The target is a YbhB/YbcL family Raf kinase inhibitor-like protein. Its binding site is made mostly of loops, with small contributions from a strand and a helix, and it is approached here by a helical minibinder of 78 residues. All structures and binding outcomes described below come from prediction, and none has been measured.

Target sequence: MPETANDFIIYSKVIVNGGKIPAKYTCDGEDISPQLSWSGAPAGTVSYALIVDDPDAPGKEFTHWVVYNLPADMVELEEGMAAFEIIKKGGSQGKNDLGMQGYGGPCPPKGKPHRYRFRIYALDTKLDLPSGVTKNNVMSLMKRHILAEAGIVGLYKRV

Starting binder: DIDIDLNLSAEELEKIKKAFKEVLKKEPDGEYILHLLESMISKAKNGSEEQIGDHLKMKFKRILEKHPELKKLYKKVR

Predicted starting complex, target first:
């Protein structure tokens, strides 16, 4: 029986799914974005959105990174993405829950580890969004345009 | 290592922002640093969870470590 080889997946050179996030990518280190790669996007993909959040944050989910309109031919975000609204190679970054554009790393309260979800969405459209967008703005517009979704979870604990 | 107290009021942060403004016009990362200070001011005025405030302070500390001129100016204003 043949196996399907072309699933939509996301992975990282530095974060294994279910593994620990190195301190380099957190508030306890350099606080820069990790390298991410993806493959297997469905036919008809026009753009990607990428959302990083912490569902274990006190009170409500905490958004660490909002990225959208990544070009359909893009398969990687390099480590240490500059914290600008516009990405040089294509795409845009919104506001995280620190109030900053771009990536903010894990910085949970000391104690139990938190799960950090790195989720990518293959979309059949580009999103027409104003400046200063949030996770909810992106999620709302992409809702009917999602062709596929993939994710990994990294764990981080502060002592 | 020196324990620099980064528990700054919104008023102190506004003072620092004003002092940094002309220097930051000349820096490649000046807009990022101004936005960081604005986020810190907003969180100080409106209240925030302690971990958000601590995270922003850690970002600011790293900025000062990378920019000796700004570190000197920070100590002078403080």

From the binder's second helix, Tyr32 and Leu36 lie against target Met100, and Ser39 hydrogen-bonds to the backbone of target Leu98. From the third helix, Gln51 meets target Pro109, Ile52 meets target Phe62 and Leu98, and Met58 meets target Cys27. Binder His55 and Lys59 both engage target Asp31, while binder Arg62 bonds to the target backbone at Cys27 and Gly29.

Each candidate is made from the best design so far, called the template, and is compared with it.

## Candidate 1: P28E

P28E is computed to be favorable. Pro28, in a binder loop, has no consistent contact with the target, whereas glutamate rests against target Phe84. Binder Leu56 also gains contact with target Leu98, although binder His55 loses its packing against target Asp31. The longer, more flexible residue may help by extending the interface to the aromatic ring. This candidate becomes the template.

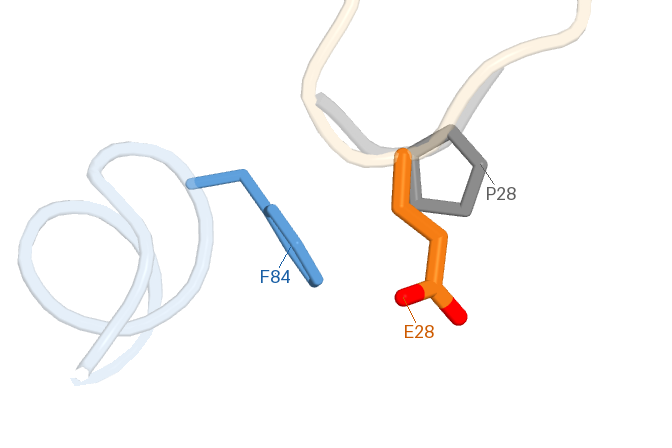
P28E beside target Phe84, with the old binder laid onto the new pose; the old side chain is gray, the new one orange and the target blue. The close-ups each come from a single predicted structure, whose polar contacts are dashed; only those that persist from model to model count as bonds in the text.

## Candidate 2: M58K

M58K is computed to be strongly unfavorable. Met58, in the binder's third helix, lies against target Cys27, a good match between sulfur-containing side chains. Lysine brings a positive charge to this spot, and the complex can no longer be modelled with confidence. Without a dependable structure the cause is uncertain, and the template stays.

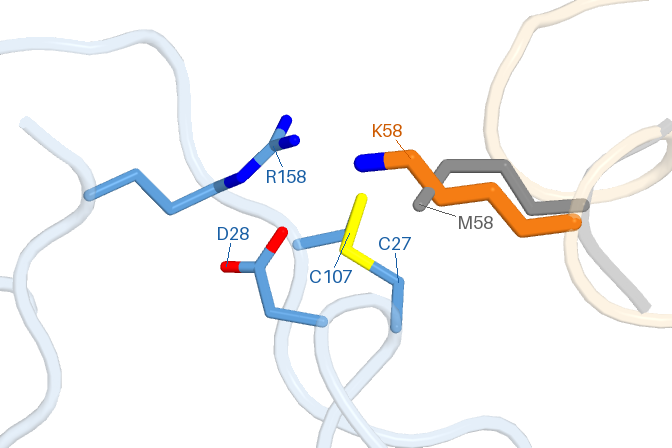
M58K laid onto the template's pose, near target Cys27, Asp28 and Arg158.

## Candidate 3: H55N

For H55N, the computed effect is highly unfavorable. Binder His55 fits among target Cys27, Leu98, Gly105 and Cys107 while hydrogen-bonding to target Asp31. The asparagine variant has no reliable placement on the target. An amide can form hydrogen bonds, but it probably cannot fill this space as the imidazole ring does.

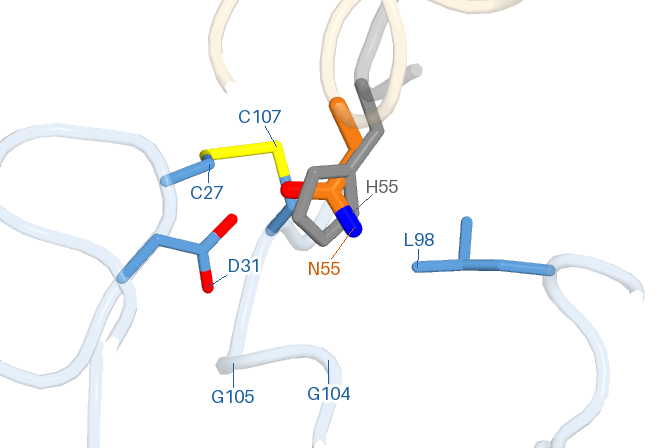
H55N laid onto the template's pose, among target Cys27, Asp31, Leu98 and Cys107.

## Candidate 4: R62H

R62H is also computed to be very unfavorable. Binder Arg62, in the third helix, hydrogen-bonds to the backbone of target Gly29, and histidine keeps that bond, so the contacts do not explain the loss. One possibility is that arginine's reach and positive charge suit a target loop containing Asp28, Glu30 and Asp31.

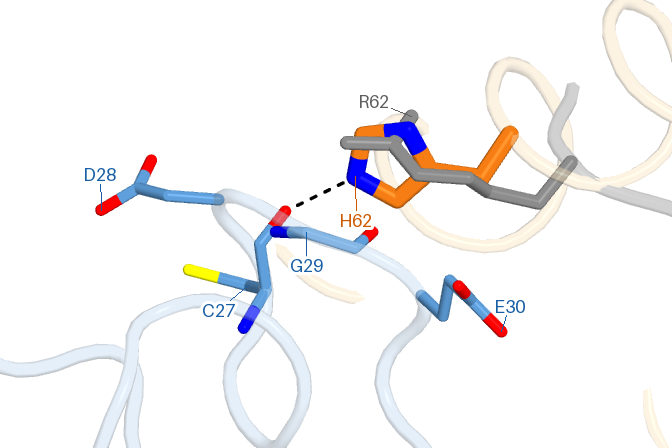
R62H beside the target loop from Cys27 to Glu30.

## Candidate 5: S39D

The change S39D is computed to be strongly unfavorable. The hydroxyl of binder Ser39 bonds to the backbone of target Leu98, whereas aspartate only grazes target Gly99 and Met100. Binder Met40 and Lys43 pick up contacts with target Met100 and Gly99, respectively, but binder Tyr32 leaves Met100. A carboxylate normally cannot donate a hydrogen bond, which may explain why it substitutes poorly for the hydroxyl.

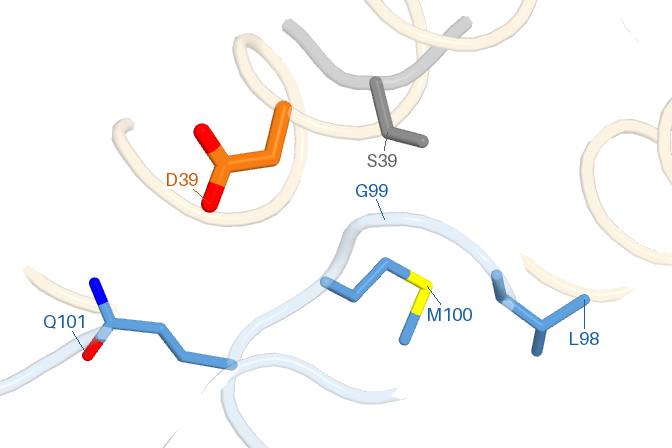
S39D alongside target Leu98, Gly99 and Met100.

## Candidate 6: Q51N/H55F/K59D

Together, Q51N/H55F/K59D are computed to be highly unfavorable. In the template, binder Gln51 bonds to the target backbone at Cys107 and Pro108, and binder His55 and Lys59 hold target Asp31 through a hydrogen bond and a salt bridge. The variant yields no trustworthy complex. Asparagine shortens the reach, phenylalanine has no polar group, and aspartate would face a like charge. Any of these could contribute.

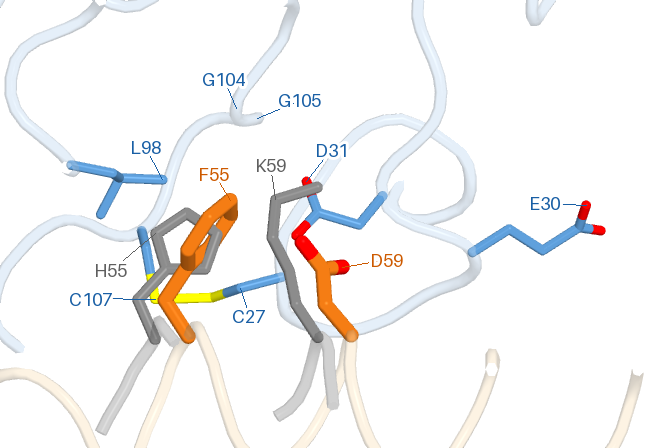
H55F and K59D laid onto the template's pose, around target Cys27, Asp31 and Leu98.

## Candidate 7: H35L

H35L is computed to be unfavorable. His35, in the binder's second helix, rests on target Gln101, but leucine makes only glancing contact with that residue and with target Met100. A purely nonpolar side chain appears to be a poor partner for this polar part of the loop.

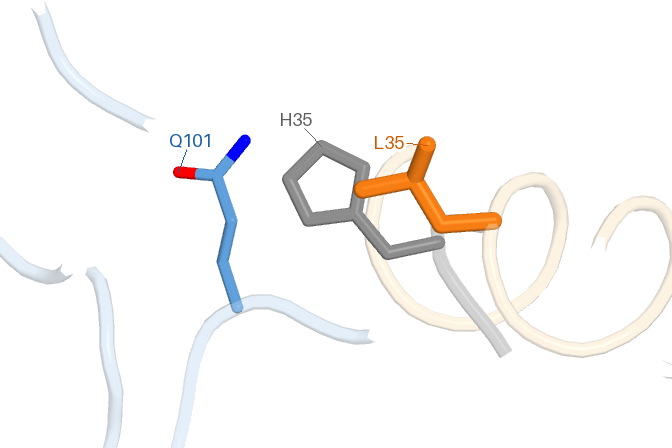
H35L next to target Gln101.

## Candidate 8: Y32R

With Y32R, the computed result is unfavorable. In the template, binder Tyr32 covers target Met100 and hydrogen-bonds to the backbone of target Tyr103. Arginine loses the bond and scarcely reaches the methionine. Aromatic rings pair well with methionine, and a flexible, charged chain probably offers it a less suitable surface.

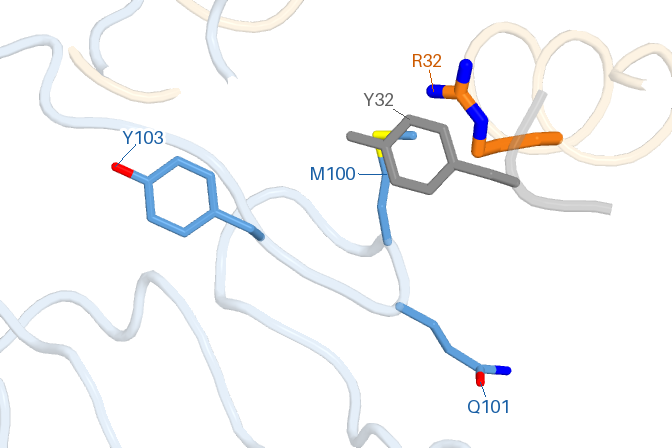
Y32R with target Met100, Gln101 and Tyr103.

## Candidate 9: K43H/L56V/K59L

K43H/L56V/K59L is computed to be very unfavorable. Binder Lys43 only brushes target Leu98, but binder Leu56 and Lys59 both lie against target Leu98 and Met100, and Lys59 also pairs with target Asp31. No dependable binding mode emerges for the variant. Removing the salt bridge and shrinking residue 56 are plausible causes, although their effects cannot be separated.

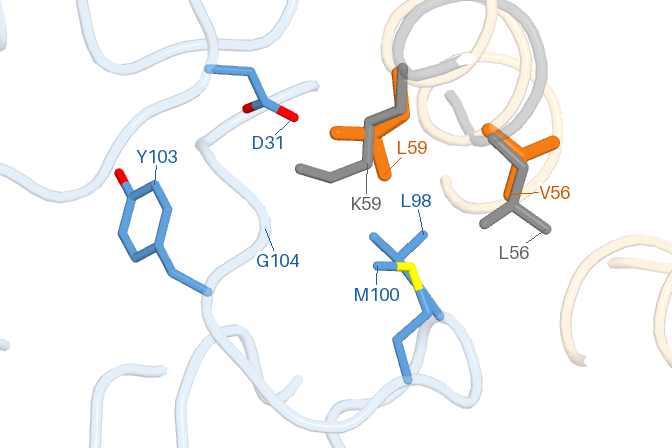
K59L and L56V near target Asp31, Leu98 and Met100.

## Candidate 10: E28I/K43F/Q51M

The combination E28I/K43F/Q51M is computed to be unfavorable. Binder Ile28 still meets target Phe84, while binder Phe43 loses the lysine's marginal contact. Binder Met51 stays against target Pro109 but gives up glutamine's packing on Pro108 and its hydrogen bonds to the target backbone at Cys107 and Pro108. The missing amide is a likely reason, though this candidate does not isolate it.

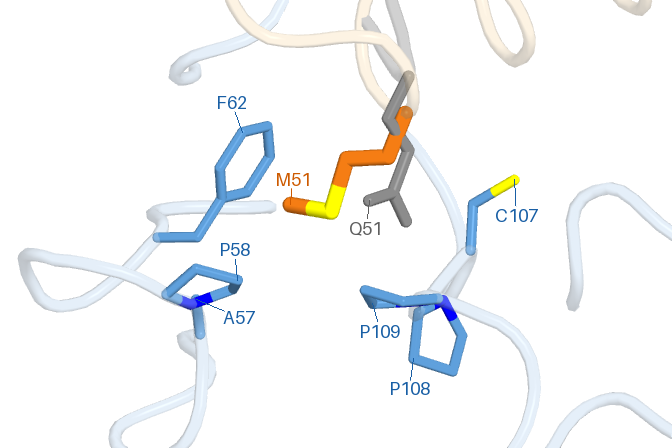
Q51M beside target Cys107, Pro108 and Pro109.

## Candidate 11: K43G/L56Y/R62Y

For K43G/L56Y/R62Y, the computed outcome is strongly unfavorable. The changes affect binder Lys43 at the edge of the site, Leu56 against target Leu98 and Met100, and Arg62 at the backbone of target Gly29. The resulting complex is too uncertain to interpret. Glycine may loosen the second helix, and the bulky tyrosines may fit poorly in the third.

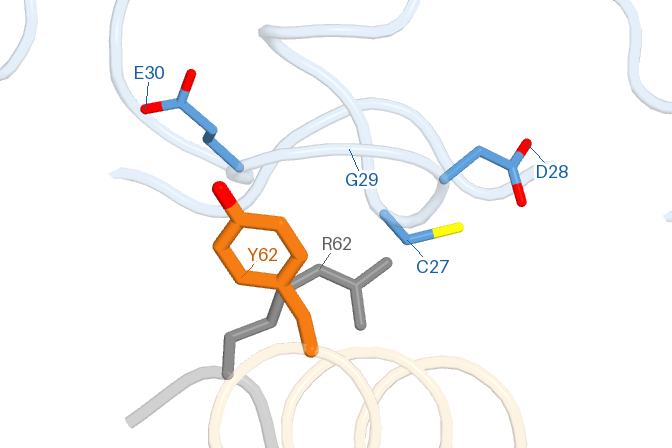
R62Y near target Cys27, Asp28, Gly29 and Glu30.

## Candidate 12: M58E

M58E is computed to be highly unfavorable. Glutamate replaces the binder methionine that rests on target Cys27, and the binder finds no convincing position. Repulsion from nearby target Asp28 is possible. However, both charges have now fared badly on this template, so loss of the methionine's nonpolar contact is the simpler inference.

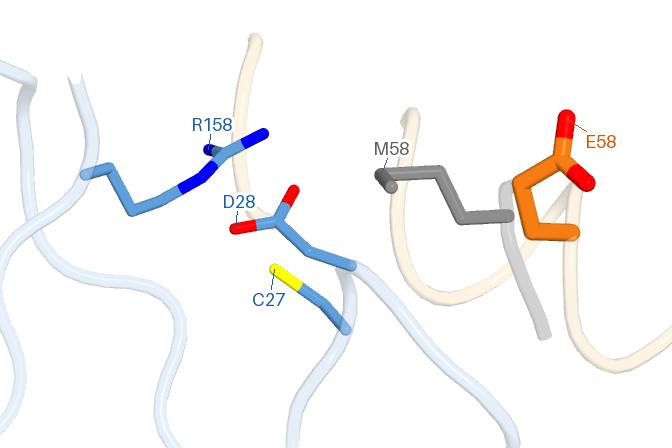
M58E near target Cys27, Asp28 and Arg158.

## Candidate 13: H35D

H35D is computed to be favorable. Where binder His35 simply rested on target Gln101, aspartate hydrogen-bonds to that residue's backbone and sits against target Met100. Binder Leu56 loses its packing on target Leu98, yet the balance is positive. A short hydrogen-bond acceptor seems to suit this backbone, offering an interaction that leucine could not. The new template carries P28E/H35D.

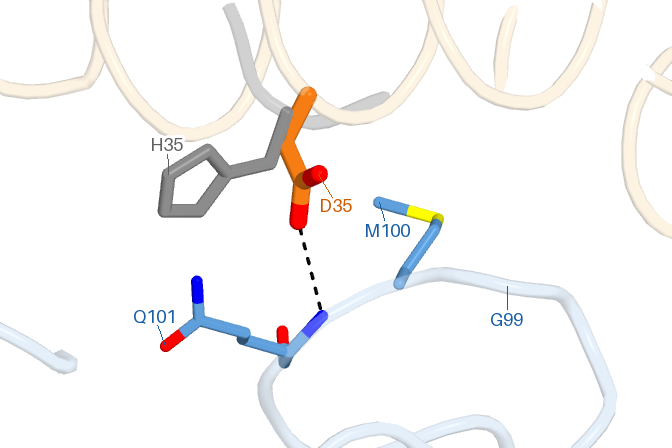
H35D beside target Gly99, Met100 and Gln101.

## Candidate 14: M58K

On this template, M58K is computed to be roughly neutral. Binder Lys58 trades methionine's contact with target Cys27 for a salt bridge to target Asp28, but it also approaches the positive charge of target Arg158. These effects may cancel. The contrast with candidate 2 shows that a change depends on its background: Asp35 may steady the complex enough to tolerate lysine. The template keeps Met58.

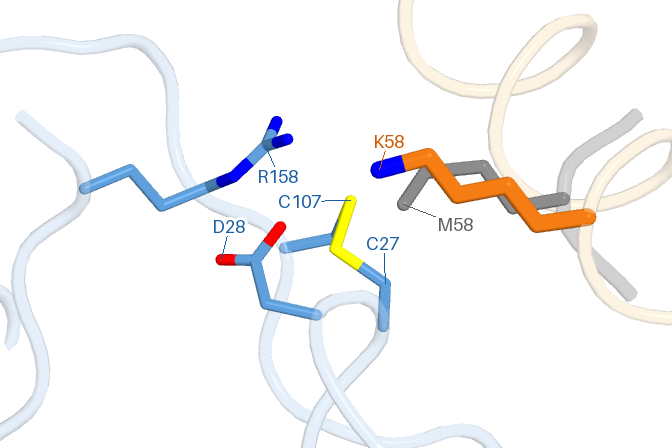
M58K among target Cys27, Asp28, Cys107 and Arg158.

## Candidate 15: D35E/L56I/R62S

D35E/L56I/R62S is computed to be very unfavorable. Binder Glu35 preserves the backbone bond to target Gln101, Ile56 makes firmer contact with target Leu98, and binder Lys59 gains a bond to the backbone of target Tyr103. Binder Ser62, however, hardly reaches target Glu30, against which the arginine lies in this template. Losing arginine is a plausible cause, consistent with R62H, but the other changes may share responsibility.

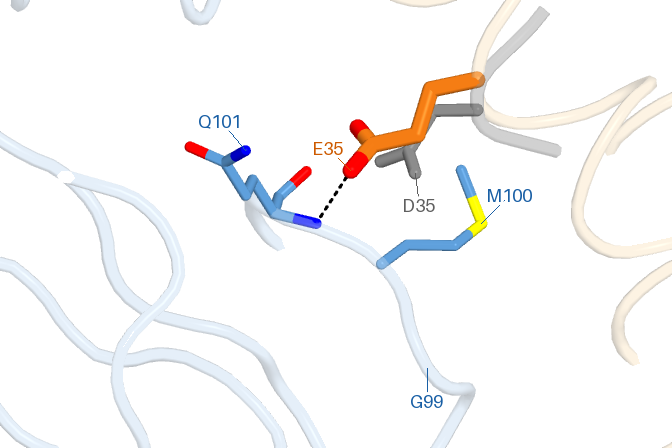
D35E beside target Gly99, Met100 and Gln101.

## Candidate 16: K43Y/G53T/M58K

Taken together, K43Y/G53T/M58K are computed to make little difference. Binder Tyr43, like the lysine before it, only skims the target around Asp97 and Leu98, and binder residue 53 has no lasting contact in either form. Binder Lys58 now lies against target Cys27, still close to the like charge of Arg158, and binder His55 regains its packing on target Asp31. The template is retained.

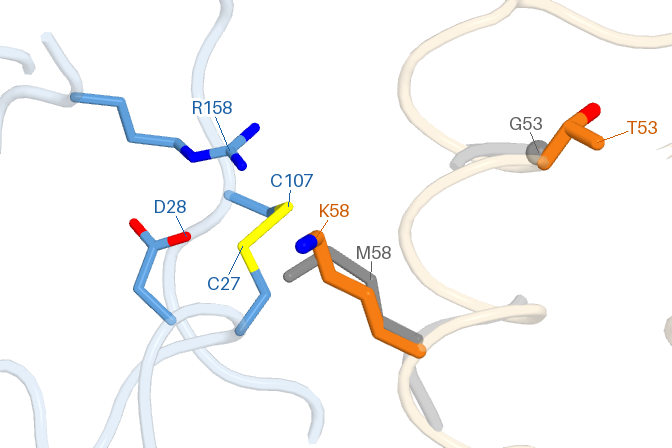
M58K and G53T, with target Cys27, Asp28, Cys107 and Arg158.

## Candidate 17: I4L/E27K/G53T

I4L/E27K/G53T is computed to be favorable. None of these binder positions makes sustained contact with the target before or after, so the contacts do not account for the gain. Residues 4 and 27 lie in loops and residue 53 in the third helix. The changes might steady the fold, or the added positive charge might suit the acidic site, but no single change can be credited. All three enter the template.

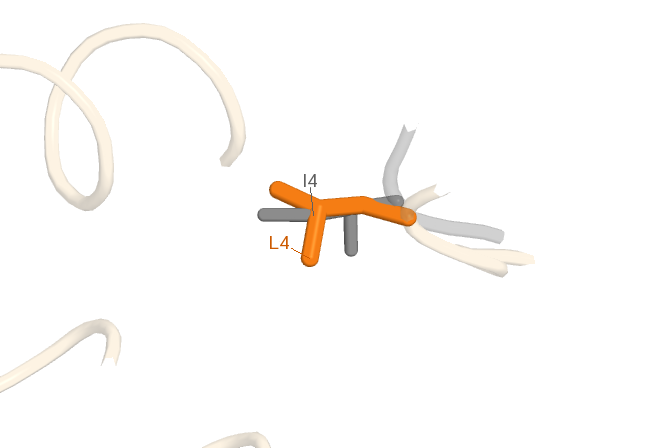
I4L, with no target residue close enough to be drawn.

## Candidate 18: I52F

The computed effect of I52F is strongly unfavorable. Phenylalanine touches target Phe62 and Leu98 just as binder Ile52 does, and binder His55 even adds contact with target Gly104. The contacts alone therefore give no explanation. The larger, rigid ring may fit this hydrophobic patch less comfortably than isoleucine.

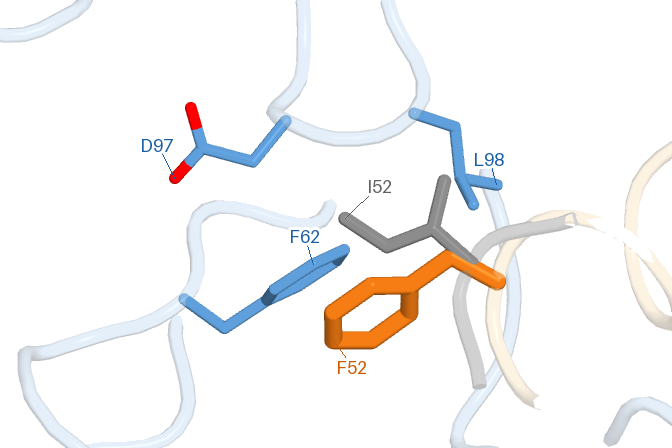
I52F against target Phe62, Asp97 and Leu98.

## Candidate 19: D1S

D1S is computed to be essentially neutral. Neither aspartate nor serine at the binder's amino terminus has a persistent contact with the target, which is consistent with the lack of effect. The template is unchanged.

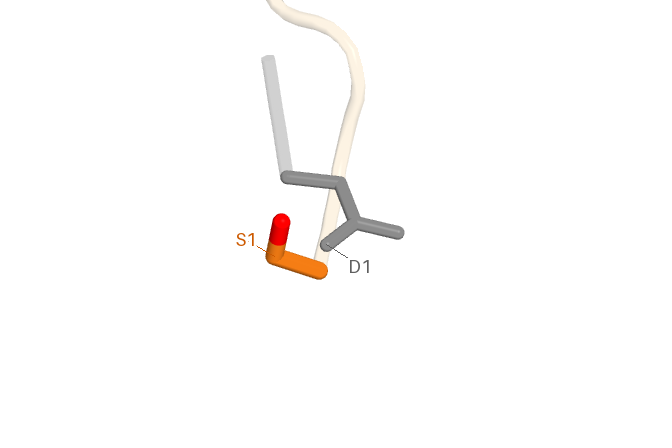
D1S, with no target residue near enough to be shown.

## The resulting design

The best design is candidate 17, which carries I4L/E27K/P28E/H35D/G53T. It is computed to be far more favorable than the starting binder, and its interface is modelled with confidence.

Final binder: DIDLDLNLSAEELEKIKKAFKEVLKKKEDGEYILDLLESMISKAKNGSEEQITDHLKMKFKRILEKHPELKKLYKKVR

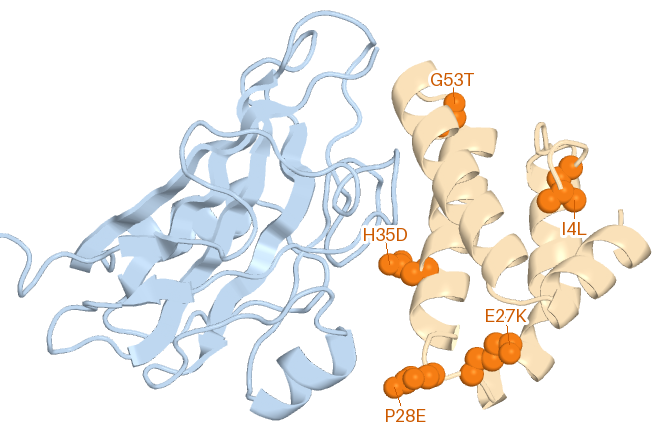
The whole final complex, with the target pale blue, the binder pale orange and the side chains that differ from the start as orange spheres.

At the center of the site, the predictions favor histidine at binder position 55, filling the space by target Cys27, Leu98 and Cys107 and bonding to Asp31. Binder Lys59 pairs with the same aspartate, and binder Arg62 reaches the target backbone at Cys27 and Gly29. Binder Gln51 offers an amide to the backbone of target Cys107. The evidence for Lys59 and Gln51 comes only from combined changes.

Around this polar center, the predictions favor Ile52 against target Phe62 and Leu98, and Tyr32, Leu36 and Leu56 against target Met100. Methionine is the safest choice at binder position 58, since lysine is tolerated only in some backgrounds. Along the target's Leu98 to Gln101 loop, short side chains that bond to the backbone are preferred: serine at binder position 39 and aspartate at 35. Glutamate at binder position 28 extends the interface to target Phe84.

The predictions argue against acidic residues at binder positions 39 and 58, leucine at 35, arginine at 32, phenylalanine at 52, and replacing His55 or Arg62.